Nanobody edits at a helix and loop surface of CbiX

The site on the bacterial cobalamin biosynthesis protein CbiX poses a problem of mixed chemistry. Aliphatic side chains from helices and loops lie alongside a glutamate, a lysine and a histidine, so a binder has to cover nonpolar surface while paying for any water it strips from polar groups.

Target sequence: MAKLLFLGVHGSADPTNAAMPFIMANGAKQAGHEAQIVLANEAVDLLTGPVAENLVPFGWPPFKEILAETLAAKIPIHV

Starting nanobody sequence: EVQLVESGGGVVQPGGSLRLSCVASRITSETELWAWYRQTPGNQRDWLATILDDDIIKYADSVKGRFTVSRDNAKNTVYLQMNSLRPEDTALYYCRDDQRGYWGQGTLVTVSS

Predicted starting complex, target first:
């Protein structure tokens, strides 16, 4: 078991990179690790309703679905 | 499933204050991400504020400085304190479990002289 910290710094202008810390944290949790997410820079607004609802990363599920998994898994999110 | 009930709406004069409450009725709700929205007839719902646990609170520019969101985990309740109310704040106000996408039924706020 590892303790992993994922840093998010991208906002809605870069949807795929904005979602990646959440995607990776979800994967780490599924693999049996402890995961936490820290949001900085443009990423601080990812959790606001309009951004979270409408962000669609290229080649991945809508961000709202990725985020719902993160929250259901109780992965801590900090700013 | 989560059931959300808003309360505290009513009629208030311009410059007045109201405190809205949103109670989640299911004790198994471990929702960390809550939001407040409002809606006027013929328009889509406008986001007002978001609270994630105790750590993140964000506001729309239209209400920043006038509205404050808070939560009481012991009561499974989220609040919206609305100060310095204006006629344009007249709307149906909703809380939302933004984690799961569930809406409350809404509570009406009317600001008029």
């Amino acid at each position: 078991m590892a303790k992993l910290l994922f840093l998010g710094v991208h906002g809605s202008a870069d949807p795929t990179n904005a979602a990646m810390p959440f995607i990776m944290a979800n994967g780490a949790k599924q693999a049996g690790h402890e995961a936490q997410i820290v949001l900085a820079n443009e990423a601080v607004d990812l959790l606001t309703g309009p951004v979270a609802e409408n962000l669609v990363p290229f080649g991945w599920p809508p961000f709202k679905e990725i985020l719902a998994e993160t929250l259901a898994a109780k992965i801590p999110i900090h700013v | 499933e989560v059931q959300l009930v808003e309360s505290g709406g009513g009629v208030v004069q311009p410059g007045g204050s109201l405190r809205l409450s949103c109670v989640a009725s299911r004790i198994t709700s471990e929702t960390e991400l809550w939001a407040w929205y409002r809606q006027t007839p013929g328009n889509q719902r406008d986001w007002l504020a978001t609270i994630l646990d105790d750590d993140i609170i964000k506001y729309a520019d239209s209400v920043k400085g006038r509205f404050t969101v808070s939560r009481d985990n012991a009561k499974n309740t989220v609040y919206l304190q609305m100060n310095s109310l204006r006629p344009e704040d007249t709307a149906l106000y909703y809380c939302r479990d933004d984690q799961r996408g569930y809406w409350g039924q809404g509570t009406l706020v009317t600001v008029s002289s």

Every structure and every effect described here is a computed prediction, not a measurement. Numbering runs sequentially along each chain, without an antibody scheme, and residues belong to the nanobody unless marked as the target's. Each design is made from, and compared with, the best one so far, called the parent.

1. L52→A/D55→N changes CDR2, where L52 rests against target L47 and I77 and D55 has no lasting contact. The design ranks far worse than the parent. No reliable pose emerges, but alanine probably leaves a gap where leucine filled the space between two aliphatic side chains.

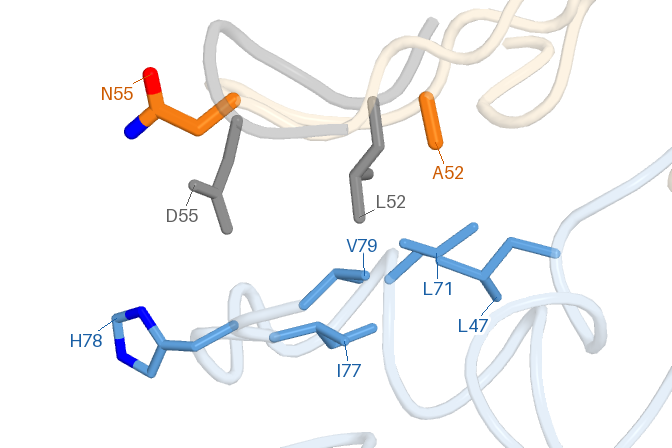
L52→A/D55→N near target L47, L71 and I77 to V79, with old side chains gray, new ones orange and target residues blue. Each close-up shows one of several predicted models, with close polar atoms joined by dashes; the discussion ignores those that don't recur across predictions.

2. T28→I/Q99→S alters a CDR1 threonine with no steady partner and a CDR3 glutamine that lies on target L71. The pair is predicted to be deleterious. The binder's placement becomes uncertain, and although serine has less reach toward the leucine, either edit could be responsible.

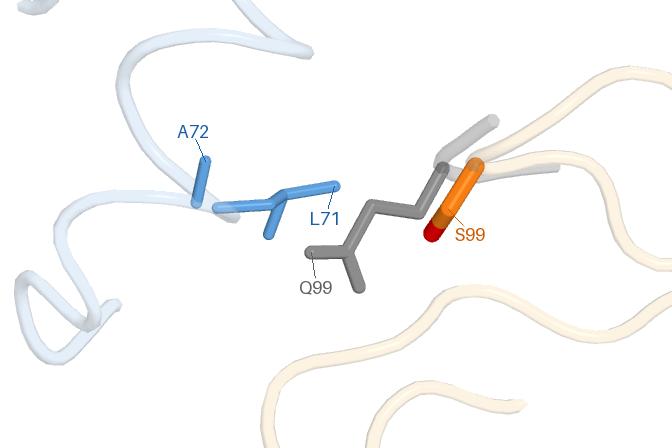
Q99→S beside target L71 and A72.

3. D54→E/Q99→S again shortens the glutamine on target L71, and lengthens a CDR2 aspartate that makes no regular contact. It ranks worse, with no dependable pose. Suspicion falls on the shared serine, though it has not been tested alone.

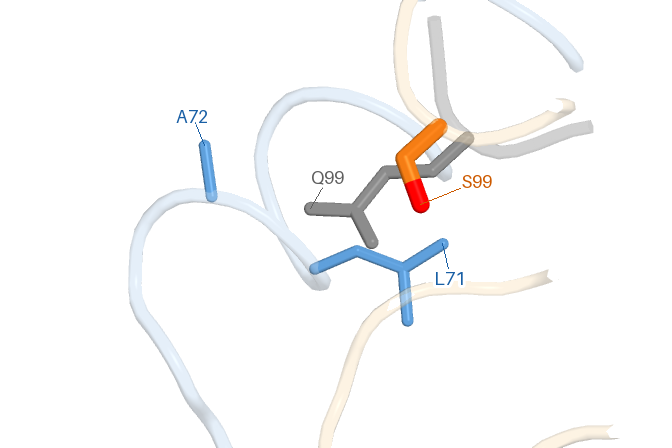
Position 99 as glutamine and as serine, with target L71 and A72.

4. T28→I/K58→L/Q99→S adds to the edits of design 2 a change at K58, which lies across target V44 and T48. Predicted affinity is lower than the parent's. Leucine looks chemically reasonable next to valine, but the complex is too uncertain to show what it does.

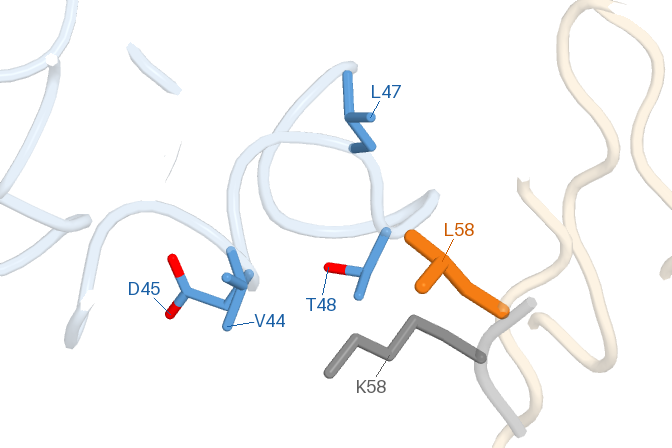
K58→L with target V44, D45, L47 and T48.

5. E30→Q/D55→Y/D98→N removes three carboxylates: E30 forms a salt bridge with target K74, D55 has no stable contact, and D98 grazes target G49. The set is predicted to be strongly damaging. No clear binding mode remains; losing the ion pair is a plausible cause, inseparable here from the other edits.

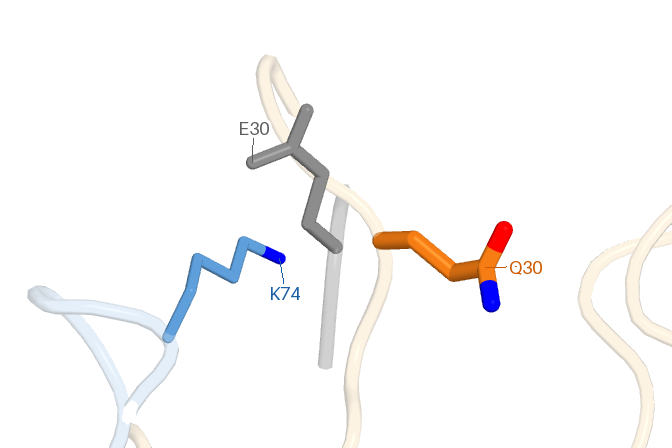
E30→Q next to target K74.

6. K58→L/Q99→S replaces just the lysine on target V44 and T48 and the glutamine on target L71. This ranks far worse, and the pose is unresolved. The loss is larger than in design 4, so T28→I seems to soften it, for reasons the contacts do not reveal.

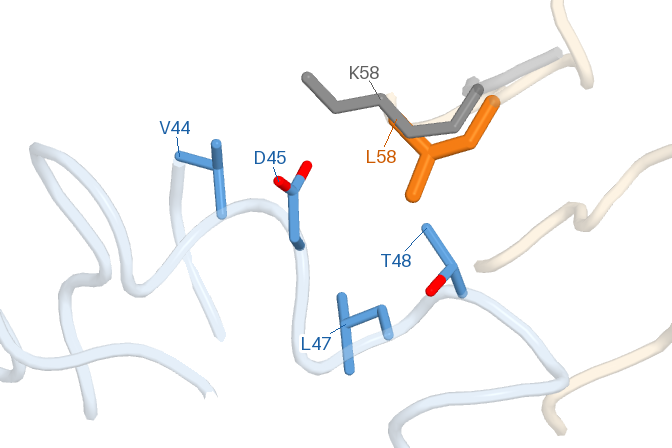
The K58→L edit facing target V44, D45, L47 and T48.

7. E32→P/D54→A changes a CDR1 glutamate that brushes target L71 and K74, along with the unengaged D54. Predicted affinity is much lower. With no trustworthy structure, one can only suggest that proline restricts the backbone just before L33, which sits on target L71.

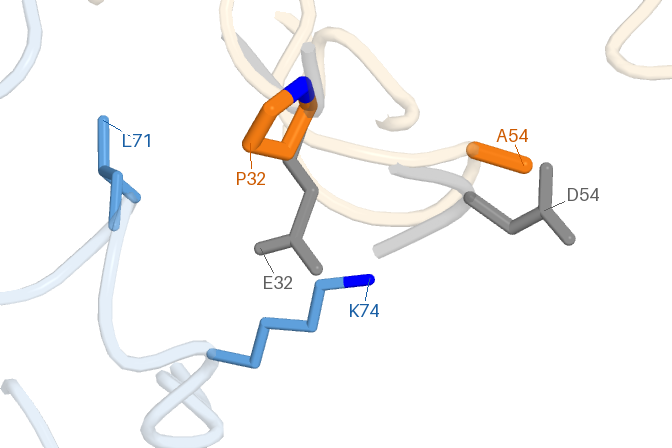
E32→P/D54→A shown with target L71 and K74.

8. T50→H/D55→N edits a CDR2 threonine in light contact with target L47, T48 and G49, plus D55, which has no fixed partner. It is predicted to be highly deleterious. The nanobody finds no convincing position, perhaps because an imidazole ring is too large for the space.

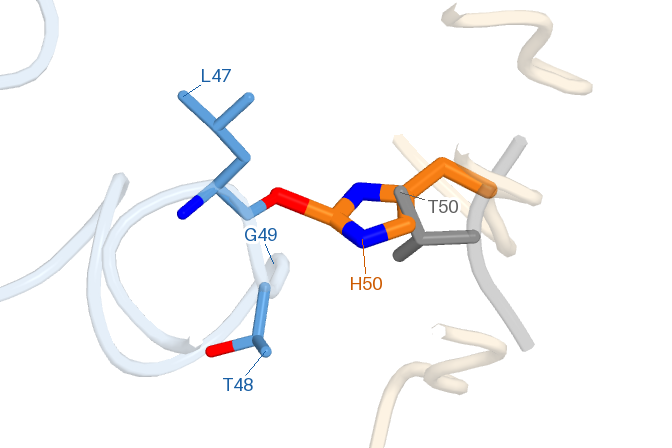
T50→H alongside target L47, T48 and G49.

9. D54→A/Q99→Y trims an aspartate without steady contacts and puts an aromatic ring where glutamine meets target L71. The result ranks far below the parent and cannot be placed reliably. Tyrosine may crowd the helix, although D54→A, shared with design 7, could also contribute.

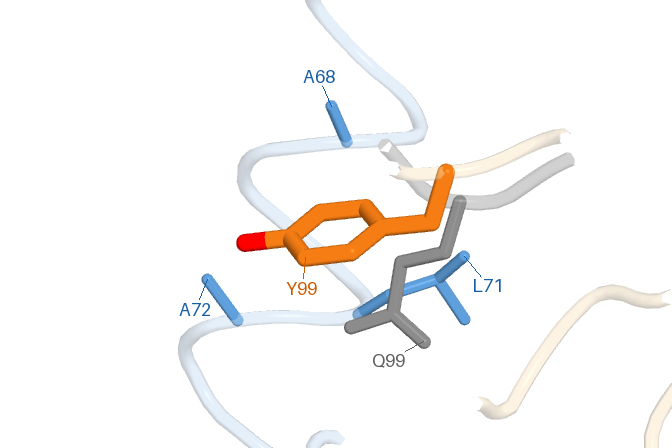
Q99→Y near target A68, L71 and A72.

10. L33→D/Q99→E makes acids of two residues that both lean on target L71. The change is predicted to be severely damaging. There is no secure pose to inspect, but burying carboxylates against leucine would cost hydration and offer no countercharge in return.

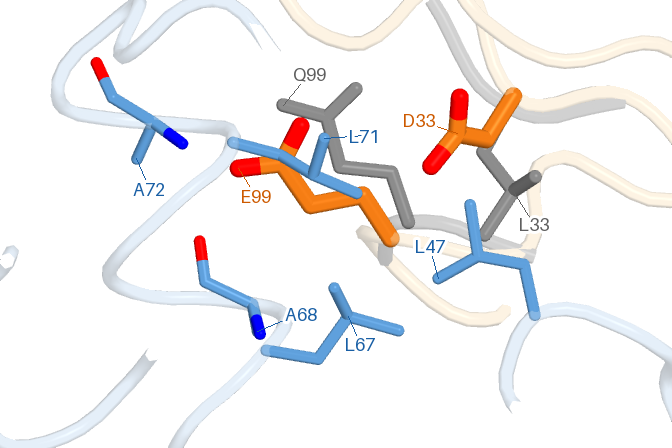
L33→D/Q99→E laid onto the parent's pose, with target L47, L67, A68, L71 and A72.

11. E32→Q/L52→G neutralizes the glutamate skimming target L71 and K74 and deletes the side chain covering target L47 and I77. Predicted affinity falls steeply, and the docking is ill defined. As in design 1, lost nonpolar bulk at position 52 is the likely problem, and glycine may also loosen the loop.

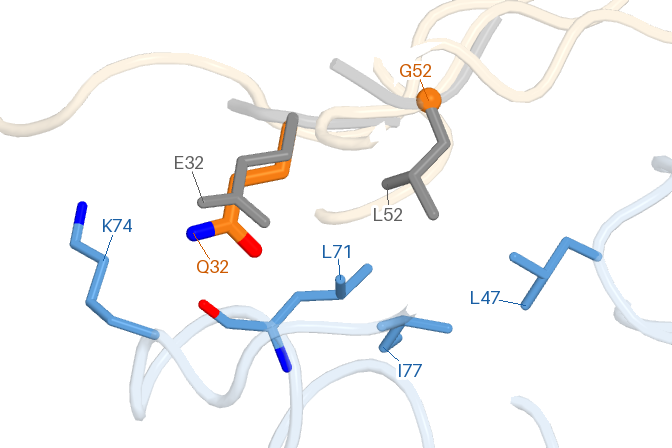
E32→Q/L52→G superposed on the parent's pose, with target L47, L71, K74 and I77.

12. D53→N/Q99→S neutralizes a CDR2 aspartate with no persistent contact and shortens the glutamine on target L71. It ranks better and becomes the parent. N53 still has no steady partner, and S99 only brushes target A68 and L71, so these contacts do not explain the gain. Serine's poor showing in other combinations points toward D53→N, but neither edit is isolated.

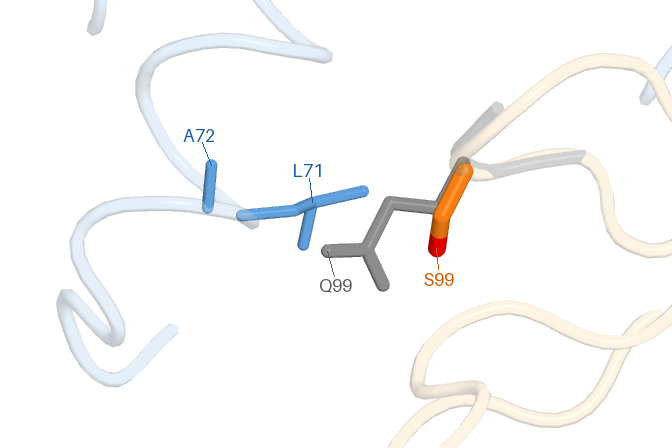
The Q99→S edit with target L71 and A72.

13. D55→N/R96→I/S99→D starts from a parent in which D55 hydrogen bonds to target H78, R96 pairs with target E53, and S99 lightly meets target A68 and L71. It is predicted to be strongly deleterious, leaving no credible pose. Removing the arginine while adding an acid to CDR3 probably spoils the electrostatic match with target E53.

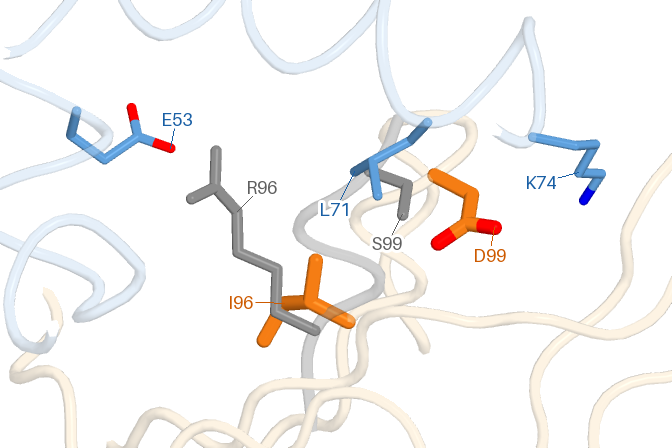
R96→I and S99→D with target E53, L71 and K74.

14. E32→L/L52→Y/S99→Y replaces the glutamate now bridging to target K74, the leucine on target I77, and the serine near target A68 and L71. This design ranks far worse. Its geometry is uncertain, but leucine cannot keep the ion pair, and the tyrosines may be too bulky to fit.

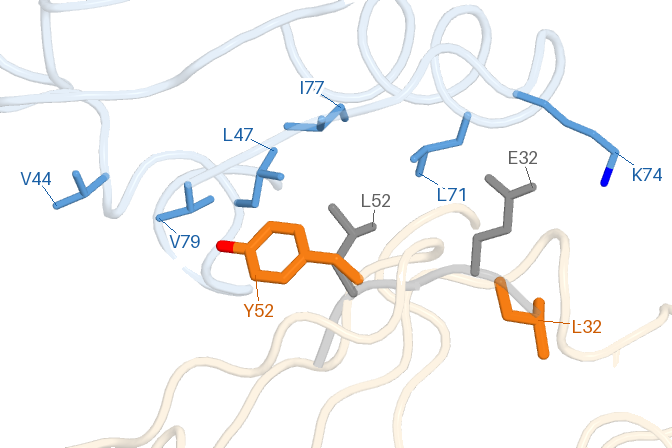
E32→L and L52→Y among target V44, L47, L71, K74, I77 and V79.

15. T50→D/D55→G changes the threonine grazing target L47, T48 and G49 and the aspartate bonded to target H78. Predicted affinity is far lower, with no settled arrangement of the chains. A charge beside an uncharged patch and the loss of a hydrogen bond could each contribute.

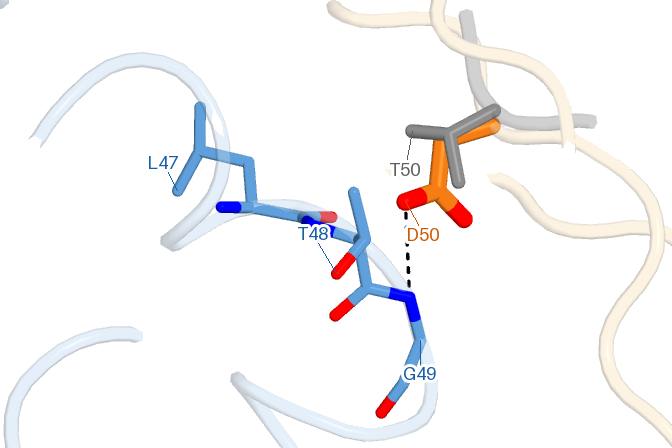
T50→D beside target L47, T48 and G49.

16. T31→V/K58→L edits a CDR1 threonine without regular contacts and the lysine lying on target V44 and T48. The pair is predicted to be beneficial and is carried forward. V31 remains unengaged, while L58 keeps the lysine's partners and adds target L47; elsewhere, E32 settles against target L71 and I56 against target H78. Better nonpolar packing is a reasonable inference. However, the same leucine appears in designs 4 and 6, so any benefit may depend on context, such as N53 or V31.

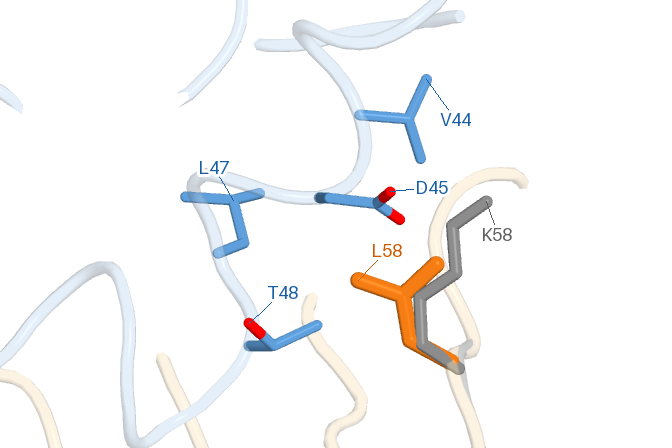
Lysine and leucine at position 58, with target V44, D45, L47 and T48.

17. S29→Y/T50→S/S99→G changes S29, which just reaches target K74, T50, which skims target L47, T48 and G49, and S99, which in this parent rests on target L71. The combination is predicted to be advantageous and becomes the parent. Y29 has no steady contact, S50 retains the threonine's light ones, and G99 grazes target A68 and L71. R100 also comes close to target K74, a potentially repulsive pairing. Smaller residues at 50 and 99 may ease the fit, but the contacts give no clear explanation.

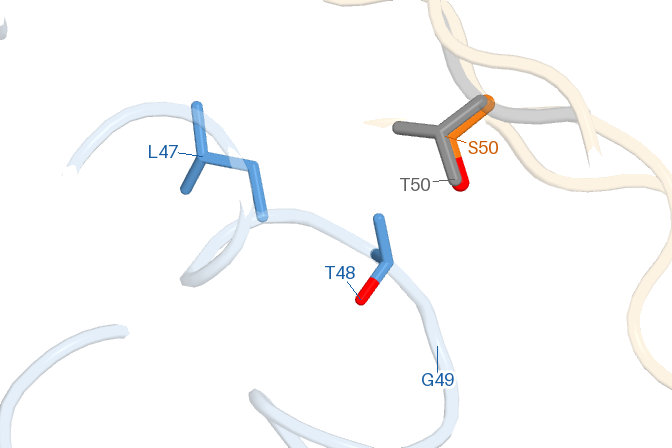
T50→S with target L47, T48 and G49.

18. L33→T/I56→K/G99→Q replaces the leucine on target L71 and the isoleucine spanning target L47, I77, H78 and V79, and restores glutamine where glycine brushes target A68 and L71. It ranks far worse and yields no reliable complex. Making two nonpolar contacts polar or charged probably outweighs anything the glutamine could recover.

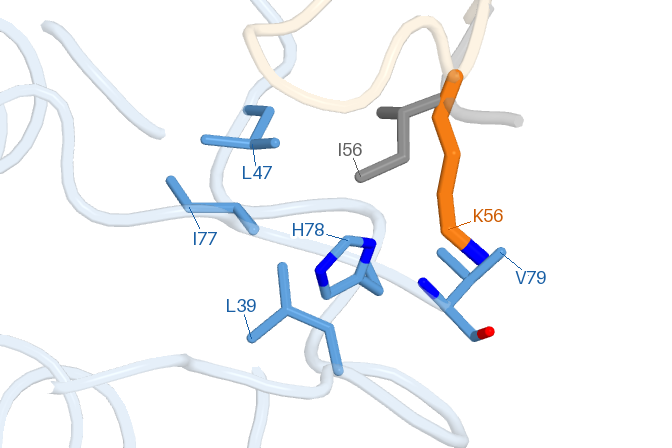
I56→K laid onto the parent's pose, with target L39, L47, I77, H78 and V79.

The best overall is design 17, which ranks far better than the start and has a confidently predicted interface. It carries S29→Y/T31→V/T50→S/D53→N/K58→L/Q99→G.

Final nanobody sequence: EVQLVESGGGVVQPGGSLRLSCVASRITYEVELWAWYRQTPGNQRDWLASILNDDIILYADSVKGRFTVSRDNAKNTVYLQMNSLRPEDTALYYCRDDGRGYWGQGTLVTVSS

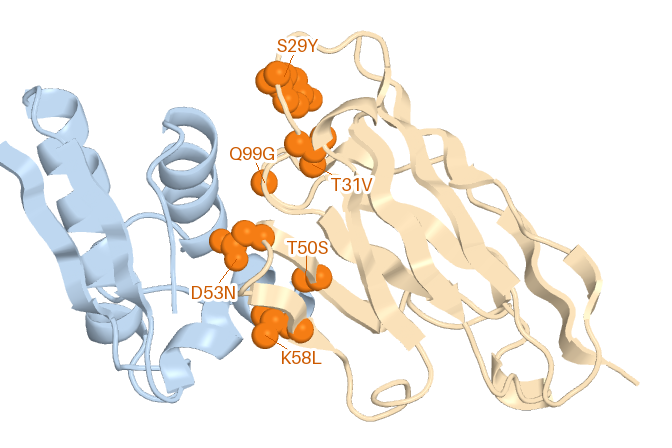
The whole final complex, with the target pale blue, the binder pale orange and side chains that differ from the start as orange spheres.

The predictions favor a binder that meets this target's nonpolar surface with medium-sized aliphatic side chains. In CDR2, L52 covers target I77, I56 spans target L47 and I77 to V79, and L58 lies on target V44, L47 and T48. L33 in CDR1 covers target L71, and the framework's aromatic W47, never edited, lies over target T48, G49 and P50.

Around that core, the favored polar residues have specific partners. E32 supplies an acid for target K74, the role E30 plays at the start, and R96 supplies a base for target E53. In the final model, neutral N53 hydrogen bonds to the backbone of target I77. Positions 50 and 99 are small in the best design, though a small residue at 99 does not ensure a gain.

The predictions disfavor designs that shrink L52 or make it aromatic, put polar or charged groups at 33 or 56, place bulk or an acid at 50 or 99, or remove a salt bridge. Because the edits come in groups, these preferences are inferred from combinations, and an edit that accompanies a loss in one setting can accompany a gain in another.